A tyrosine on a helix, flanked in sequence by an aspartate and a phenylalanine, marked this site on the BTB domain of mouse Kelch-like protein 22. The binder was an antibody Fv. All structures and outcomes here were computed, so experiments might disagree.

Target: FDVVLVVEGKHIEAHRILLAASCDYFRGMFAGGLKEMEQEEVLIHGVSYNAMCQILHFIYTSELELSL

Starting design: VH: QVQLVQSGAEVKKPGASVKVSCKASGYTLTMFIIHWVRQAPGQGLEWMGWINPDFGSTNYAQKVQGRVTMTADTSTSTAYMDLRSLRSDDTAVYYCARGLANGLLDVWGQGTTVTVSS VL: DIVMTQTPLSLSVTPGQPASISCKSSQSVLFKKNLNVLYWYLQKPGQPPQLLIYEASKRASGVPDRFSGSGSGTDFTLKISRVEAEDVGIYYCMQGLEEPFTFGQGTKVEIK

Backbone model:
Amino acid sequence: FDVVLVVEGKHIEAHRILLAASCDYFRGMFAGGLKEMEQEEVLIHGVSYNAMCQILHFIYTSELELSL
Amino acid sequence: QVQLVQSGAEVKKPGASVKVSCKASGYTLTMFIIHWVRQAPGQGLEWMGWINPDFGSTNYAQKVQGRVTMTADTSTSTAYMDLRSLRSDDTAVYYCARGLANGLLDVWGQGTTVTVSS
Amino acid sequence: DIVMTQTPLSLSVTPGQPASISCKSSQSVLFKKNLNVLYWYLQKPGQPPQLLIYEASKRASGVPDRFSGSGSGTDFTLKISRVEAEDVGIYYCMQGLEEPFTFGQGTKVEIK
């Protein structure tokens, strides 16, 4: 992993490229050229922790299924 | 260029509802948060809430919780704020603003004046 | 909720003279070690707010270098080294560390 998302004070480790390829929100966050997105820890407003965990579970599970 | 263009001024009676639109251009609506901020006449800025157009998630300020609904239509690149059960102290200019991570509001709409009077 | 308090609430400045605006937060707005989640906006007469300063000290694109922001934690300052007529309006600080996002009361800057 290459980024830590900080959502409601809780930490989630992730991969920038996988997130940006999966959702427009993460694409805007990481591929939009914003200097704030170069940090290893990123403060996230716009998704609850529980919703983020569900989204990430779907993204990472779907990537594994495609690989098989 | 990135731009947010809002619907026109509204005059309403107490108890009515208002729905303000915010059309995004120059970027993909689902890549950023849309915040709503209002400003009563002669007063400061008050955050009302946000919508994440990609996931459909929202968060509302306590003062308007239960009376507000924020939505987005990605096919028209437009966000909406629907405020119900209007009171005279809801008279304000309502702004939409594009939100980045860390809560930065980098682009603002021109504002929509909503007047609530009997 | 984090309360943002600006002083003064009104400033009347001779053209070409400096201006200074204080913003104090009721809690630290520092994220981790280095990121103060503190923004400054200018609302010119008849216009929406526009971004001036982000992360307490970084100027937004197109903002003249006569504007500078400083401070950390709970105490922040916006300075205008030489006030010009186009700088007239209401200045707001805002914190983005925690919801609800909150603004200072605003500081009205006028030319005398």

Heavy- and light-chain residues carry the prefixes H: and L:, and target residues carry none. Numbering is sequential along each chain.

## Round 1: Around CDR-L2

L:Y54M and L:E55Y replaced a framework residue and its CDR-L2 neighbour, neither in steady contact with the target. According to the prediction, the variant bound far worse than the starting design. It could not be placed reliably, and the contacts did not explain why.

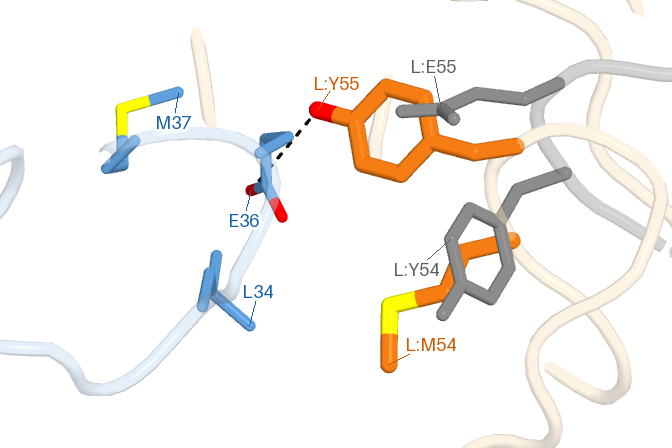
L:E55Y and L:Y54M near L34, E36 and M37, with old side chains gray, new ones orange and target residues blue. Each close-up shows one of several predicted models, with close polar atoms joined by dashes; the discussion ignores those that don't recur across predictions.

## Round 2: Two heavy loops and the light framework

H:F32Y changed a residue grazing G28 and L34, H:A101P one grazing L43, and L:Y54H one without a steady partner. The variant's predicted binding outperformed the starting design, and all three mutations were kept.

The proline nestled against M29, M37 and I44 and formed a backbone hydrogen bond with H45, which also bonded to L:E99. The other new residues made only glancing contacts. Covering that hydrophobic patch with a rigid, nonpolar ring plausibly helped, though the proline was never tested alone.

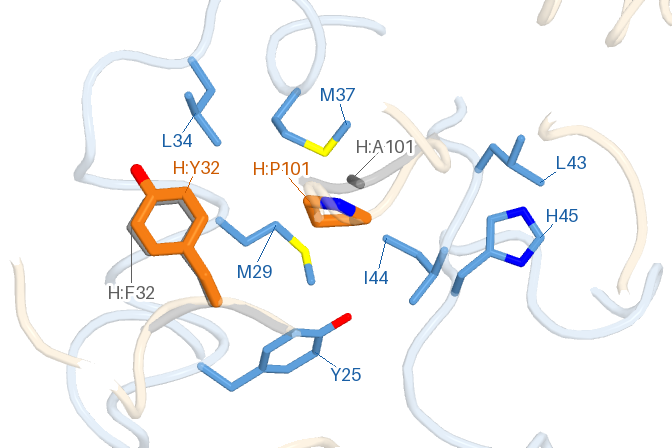
H:A101P and H:F32Y beside M29, L34, M37, I44 and H45.

## Round 3: An aspartate and a phenylalanine

H:D54N altered an aspartate hydrogen-bonded to the backbone of D24 and Y25, while L:F31M replaced a ring lying on V6, V42 and L43. With both introduced, the modelled complex was weaker. Asparagine removed a like-charge pairing with D24 but lost the backbone bonds, and methionine missed V42. Either loss could have mattered.

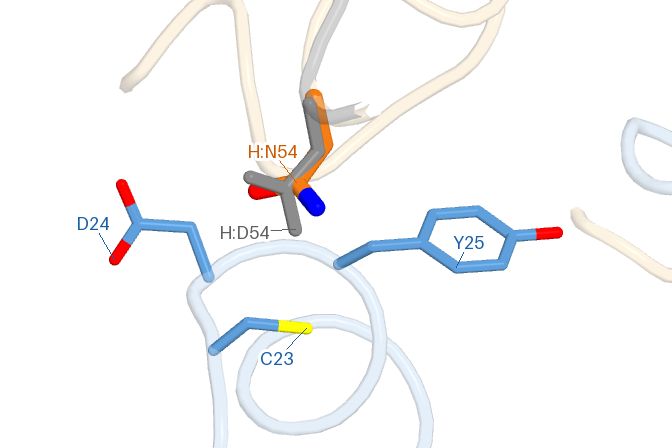
H:D54N beside C23, D24 and Y25.

## Round 4: CDR-H1 and CDR-L3

H:M31L changed a residue resting on D24, R27 and G28, and L:L97E one brushing L43 and H45. Against the best design so far, the computed outcome was strongly negative. Both positions kept their partners, although H:S57 lost its bond to G46. The contacts explained little of so large a drop.

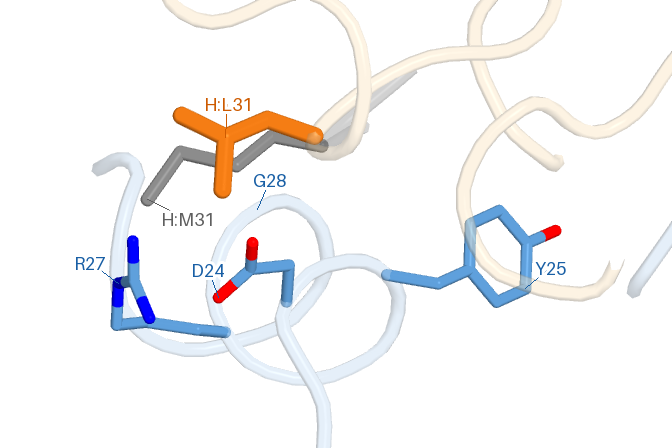
H:M31L beside D24, R27 and G28.

## Round 5: Around D24

H:T28S, H:M31V and H:D54K changed residues that respectively grazed, leaned on and hydrogen-bonded to D24. The variant was predicted to bind far worse than the best design so far. Lysine formed a salt bridge with D24, but the aspartate's backbone bonds vanished, the shorter valine scarcely reached the helix, and serine lost touch. Complementary charge apparently could not offset these losses.

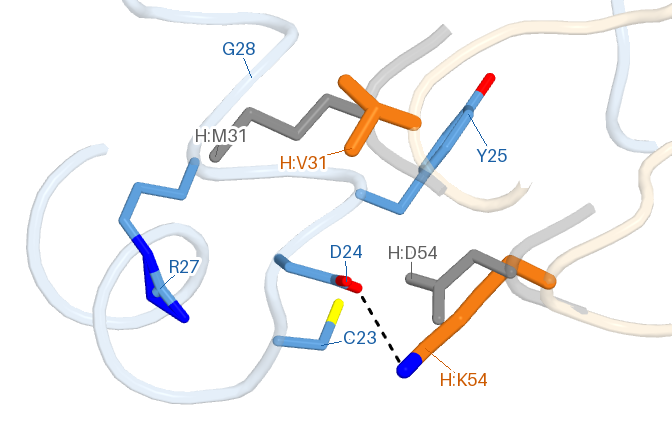
H:D54K and H:M31V beside D24, Y25, R27 and G28.

## Round 6: CDR-H3 and CDR-L1

H:P101S and L:F31V replaced the rings covering the M29 and V6 patches, while H:N102L changed a residue skimming E36, M37, L43 and H45. Predicted binding fell far short of the best design so far. No reliable pose emerged, perhaps because two nonpolar contacts were cut back at once.

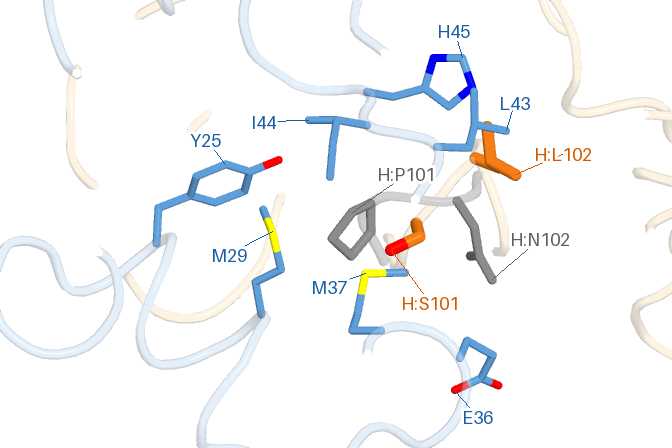
H:P101S and H:N102L laid onto the earlier pose, near M29, M37, I44 and H45.

## Round 7: Around H45

L:G96K replaced a glycine whose backbone bonded to H45, and L:F101Y a ring pressed against it. With these mutations, the modelled complex was much weaker. Tyrosine bonded to the G46 backbone, but lysine only brushed H45, and H:P101 lost its hold on I44 and H45. The added bulk may have disturbed the fit around this target loop.

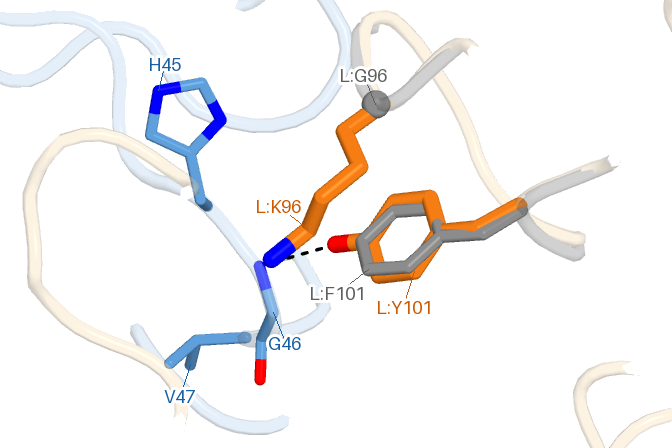
L:F101Y and L:G96K near H45, G46 and V47, with the old binder laid onto the new pose.

## Round 8: A leucine and an asparagine

H:L104R in CDR-H3 and L:N34G in CDR-L1 changed residues lacking steady target contacts. Compared with the best design so far, the computed outcome was positive, and both were carried forward.

The long, cationic arginine reached E36 and formed a salt bridge, while glycine made no steady contact. Elsewhere, H:P101 gained Y25, and L:K32 traded its H11 bond and E41 salt bridge for a bond to Q39. The new bridge was a plausible contributor, though a more flexible CDR-L1 could also have helped.

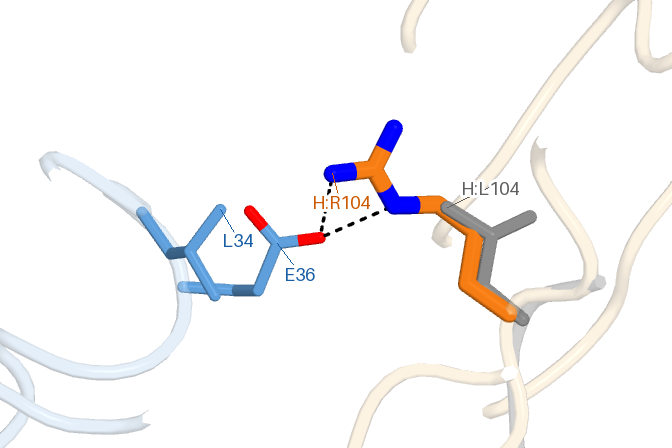
H:L104R beside L34 and E36.

## Round 9: Leucines in CDR-H2

H:W50L replaced a ring resting on G46, and H:D54L the aspartate bonded to D24 and Y25. According to the prediction, the variant bound about as well as the best design so far, and it was not kept. H:L50 still covered G46, H:L54 lay against C23 and Y25, and H:Y32 bonded to G28. These contacts may have balanced the losses, suggesting that the aspartate's bonds were replaceable.

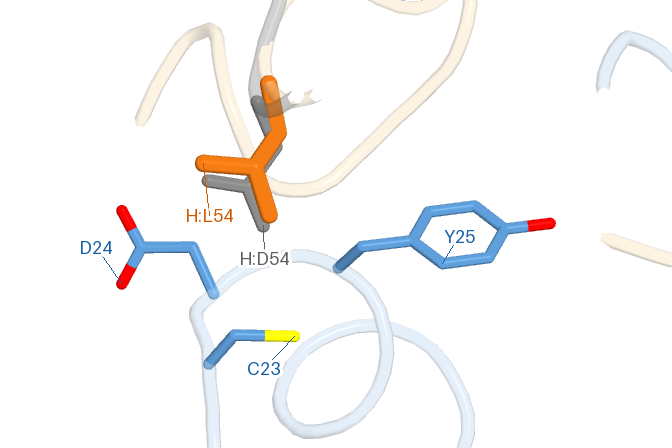
H:D54L beside C23, D24 and Y25.

## Round 10: Two amides and an arginine

H:D54N revisited that aspartate, H:N102Q changed a partner of E36 and M37, and L:F31R replaced the ring on V6, E41, V42 and L43. The variant's predicted binding greatly underperformed the best design so far. Asparagine again lacked the backbone bonds, and glutamine moved to L43. Arginine bonded to the E41 backbone but left V6 and V42, nonpolar residues that probably suited a ring better.

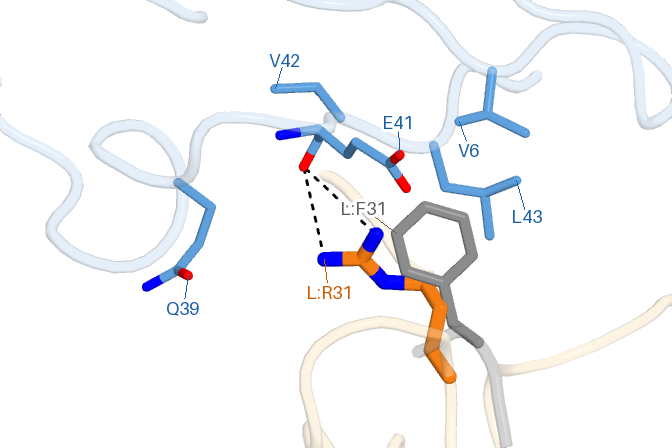
L:F31R beside V6, E41, V42 and L43.

## Round 11: Along H45 and G46

H:W50S changed the ring on G46, H:N52F an amide touching Y25 and bonded to G46, and L:G96F the glycine bonded to H45. Once they were introduced, the computed complex was much weaker. Serine bonded to G46, H:F52 met C23, Y25, V47 and I55, and L:F96 kept the H45 bond. However, H:M31 slipped off R27 and G28, and L:E99 approached the like-charged E8, so the local gains seemingly cost fit elsewhere.

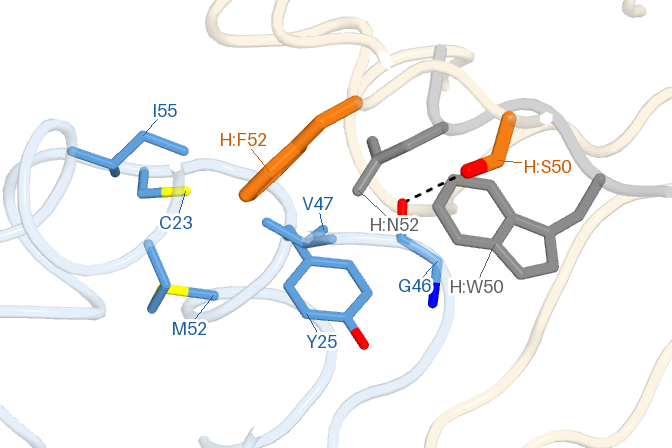
H:N52F and H:W50S beside Y25, G46, V47 and I55.

## Round 12: Acidic side chains

H:Y32D replaced a ring grazing L34, and H:D54E lengthened the acid bonded to D24 and Y25. Relative to the best design so far, the computed effect was strongly negative. H:D32 found no steady partner, and glutamate lost the backbone bonds while staying near D24. It probably retained the repulsion without the compensation.

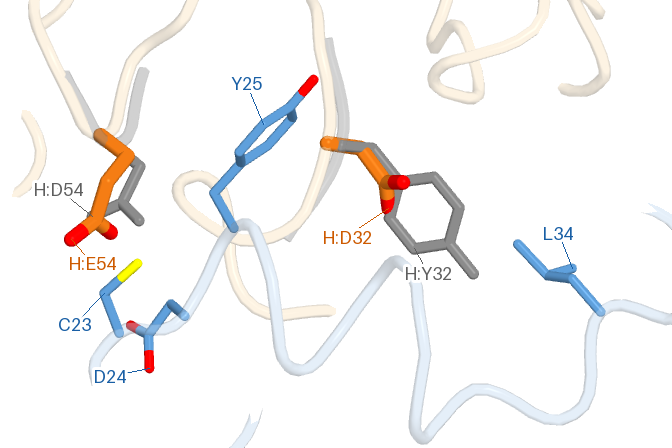
H:D54E and H:Y32D near D24, Y25 and L34.

## Round 13: A cation and a ring

H:R104K changed the salt-bridge partner of E36, and L:F101Y the ring on H45. The prediction had this variant binding far worse than the best design so far. Lysine kept the bridge and tyrosine added a bond to H45, so neither explained the drop directly. H:N102 lost M37 and L:K32 its bonds to Q39 and E41, hinting at indirect effects.

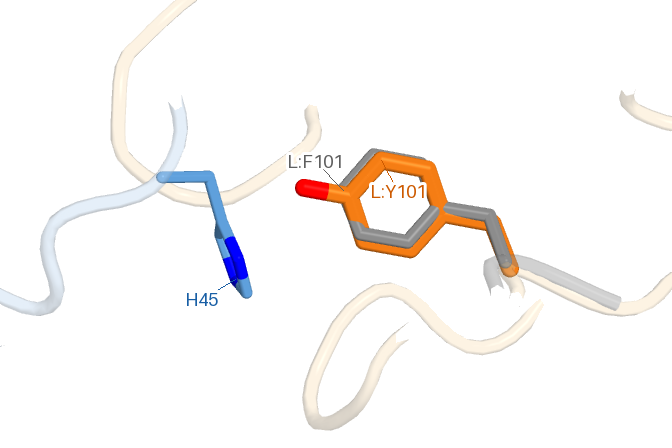
L:F101Y beside H45.

## Round 14: Hydrophobic substitutions

H:Y32I, H:D54W and L:V37I changed residues that respectively grazed L34, bonded to D24 and Y25, and rested on L43. Modelled binding lagged far behind the best design so far. The pose shifted, leaving both new heavy-chain residues without steady contacts and L:I37 just brushing L43. Tryptophan may have been too large for a place that had accepted leucine.

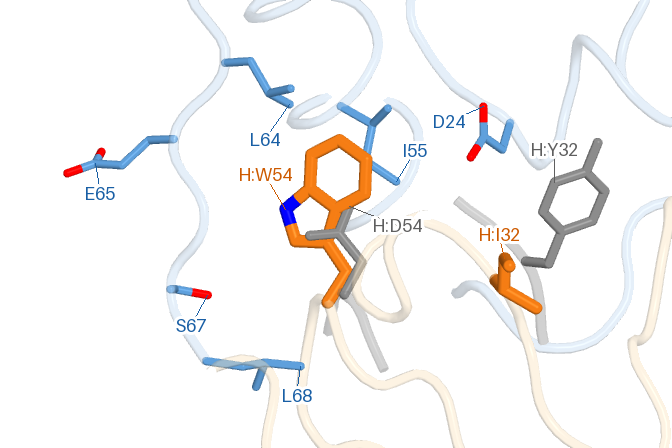
H:D54W and H:Y32I with D24, I55 and L64, the old binder laid onto the new pose.

## Round 15: Two phenylalanines

H:F55E replaced a ring set among C23, Y25, F26, V47 and I55, and L:F101Y again changed the ring on H45. With this pair, the predicted complex was much weaker. No dependable pose was found. Putting a charge into a hydrophobic cluster was probably costly, although every variant carrying L:F101Y had also fared badly.

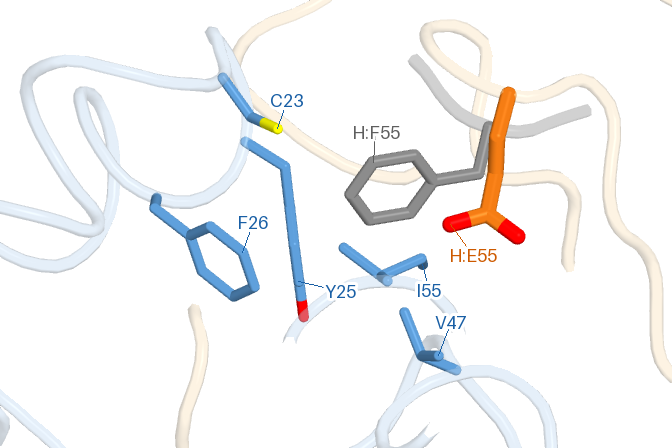
H:F55E laid onto the earlier pose, among C23, Y25, F26, V47 and I55.

## Round 16: CDR-L1 and CDR-L3

L:F31L replaced the ring on V6, E41, V42 and L43, and L:E99N a hydrogen-bond partner of H45. Against the best design so far, the computed outcome was negative. Leucine reached only E41 and L43, and asparagine lost the bond. Both side chains may have been too short.

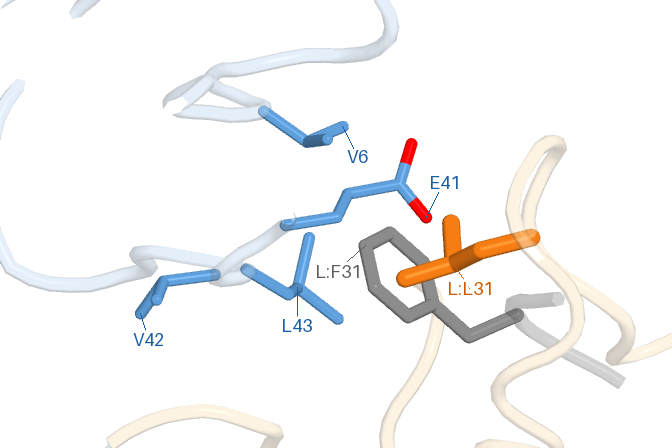
L:F31L beside V6, E41, V42 and L43.

## Round 17: CDR-H1 and CDR-H3

H:M31L changed the residue on D24, R27 and G28, H:P101T the proline on Y25, M29, M37 and I44, and H:G103Y a glycine grazing H45. The variant was expected to bind far worse than the best design so far. Leucine kept its partners and tyrosine bonded to H45, but threonine left the hydrophobic patch for E36. Uncovering that patch likely contributed.

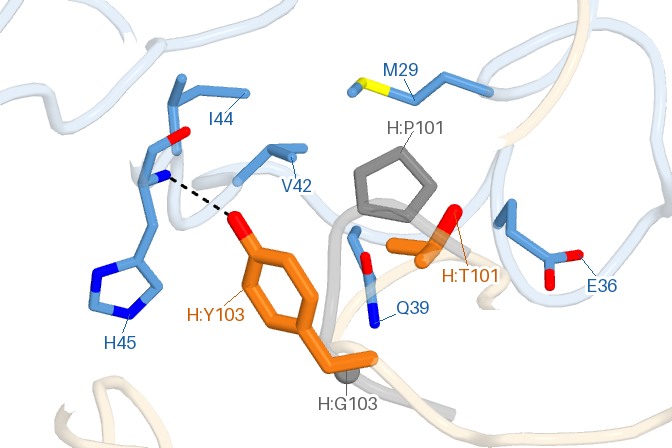
H:P101T and H:G103Y near M29, E36, I44 and H45, with the old binder laid onto the new pose.

## Round 18: Two aromatics and an amide

H:N52Y changed a partner of Y25 and G46, H:P101F the same proline, and L:K32N a lysine bonded to Q39 and E41. Predicted binding greatly underperformed the best design so far. The variant could not be positioned with confidence, possibly because the larger rings crowded closely fitted sites.

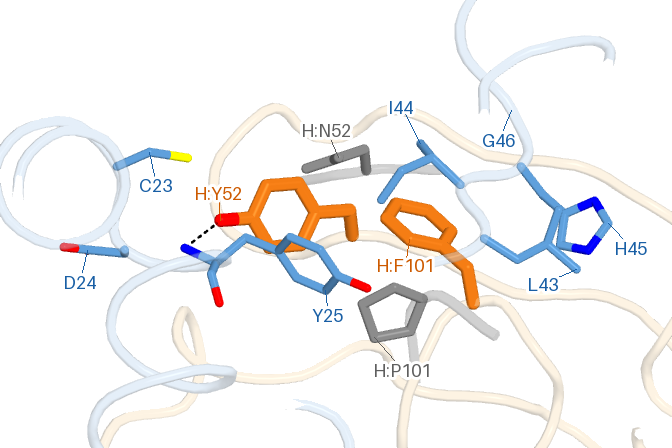
H:P101F and H:N52Y near Y25, I44, H45 and G46.

## What the target wanted

The best design overall came from round 8 and carried H:F32Y, H:A101P, H:L104R, L:N34G and L:Y54H. It was predicted to bind far better than the start, with a confidently modelled interface.

Final design: VH: QVQLVQSGAEVKKPGASVKVSCKASGYTLTMYIIHWVRQAPGQGLEWMGWINPDFGSTNYAQKVQGRVTMTADTSTSTAYMDLRSLRSDDTAVYYCARGLPNGRLDVWGQGTTVTVSS VL: DIVMTQTPLSLSVTPGQPASISCKSSQSVLFKKGLNVLYWYLQKPGQPPQLLIHEASKRASGVPDRFSGSGSGTDFTLKISRVEAEDVGIYYCMQGLEEPFTFGQGTKVEIK

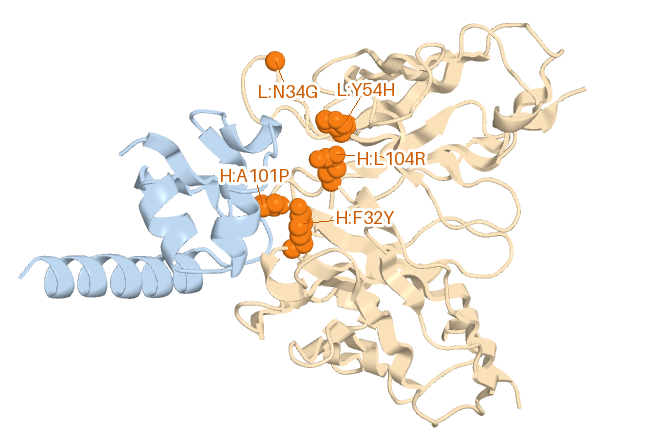
The final complex, with the target pale blue, the binder pale orange and the mutated side chains as orange spheres.

Because mutations always came in groups, preferences at single positions remained inferences. The predictions favored nonpolar cover for three patches: proline at H:101 on Y25, M29, M37 and I44, phenylalanine at H:55 in the cluster around V47 and I55, and phenylalanine at L:31 on V6, V42 and L43. They also favored methionine at H:31 along the helix and arginine at H:104 opposite E36.

Around H45 and G46, the favored arrangement combined small hydrogen-bonding side chains at H:52 and H:57 with L:G96, L:E99 and L:F101. Aspartate suited H:54 despite nearby D24, though leucine was tolerated alongside H:W50L. The predictions argued against polar or charged groups on the hydrophobic patches, extra bulk around the H45 loop, and new contacts gained at the expense of the surrounding fit.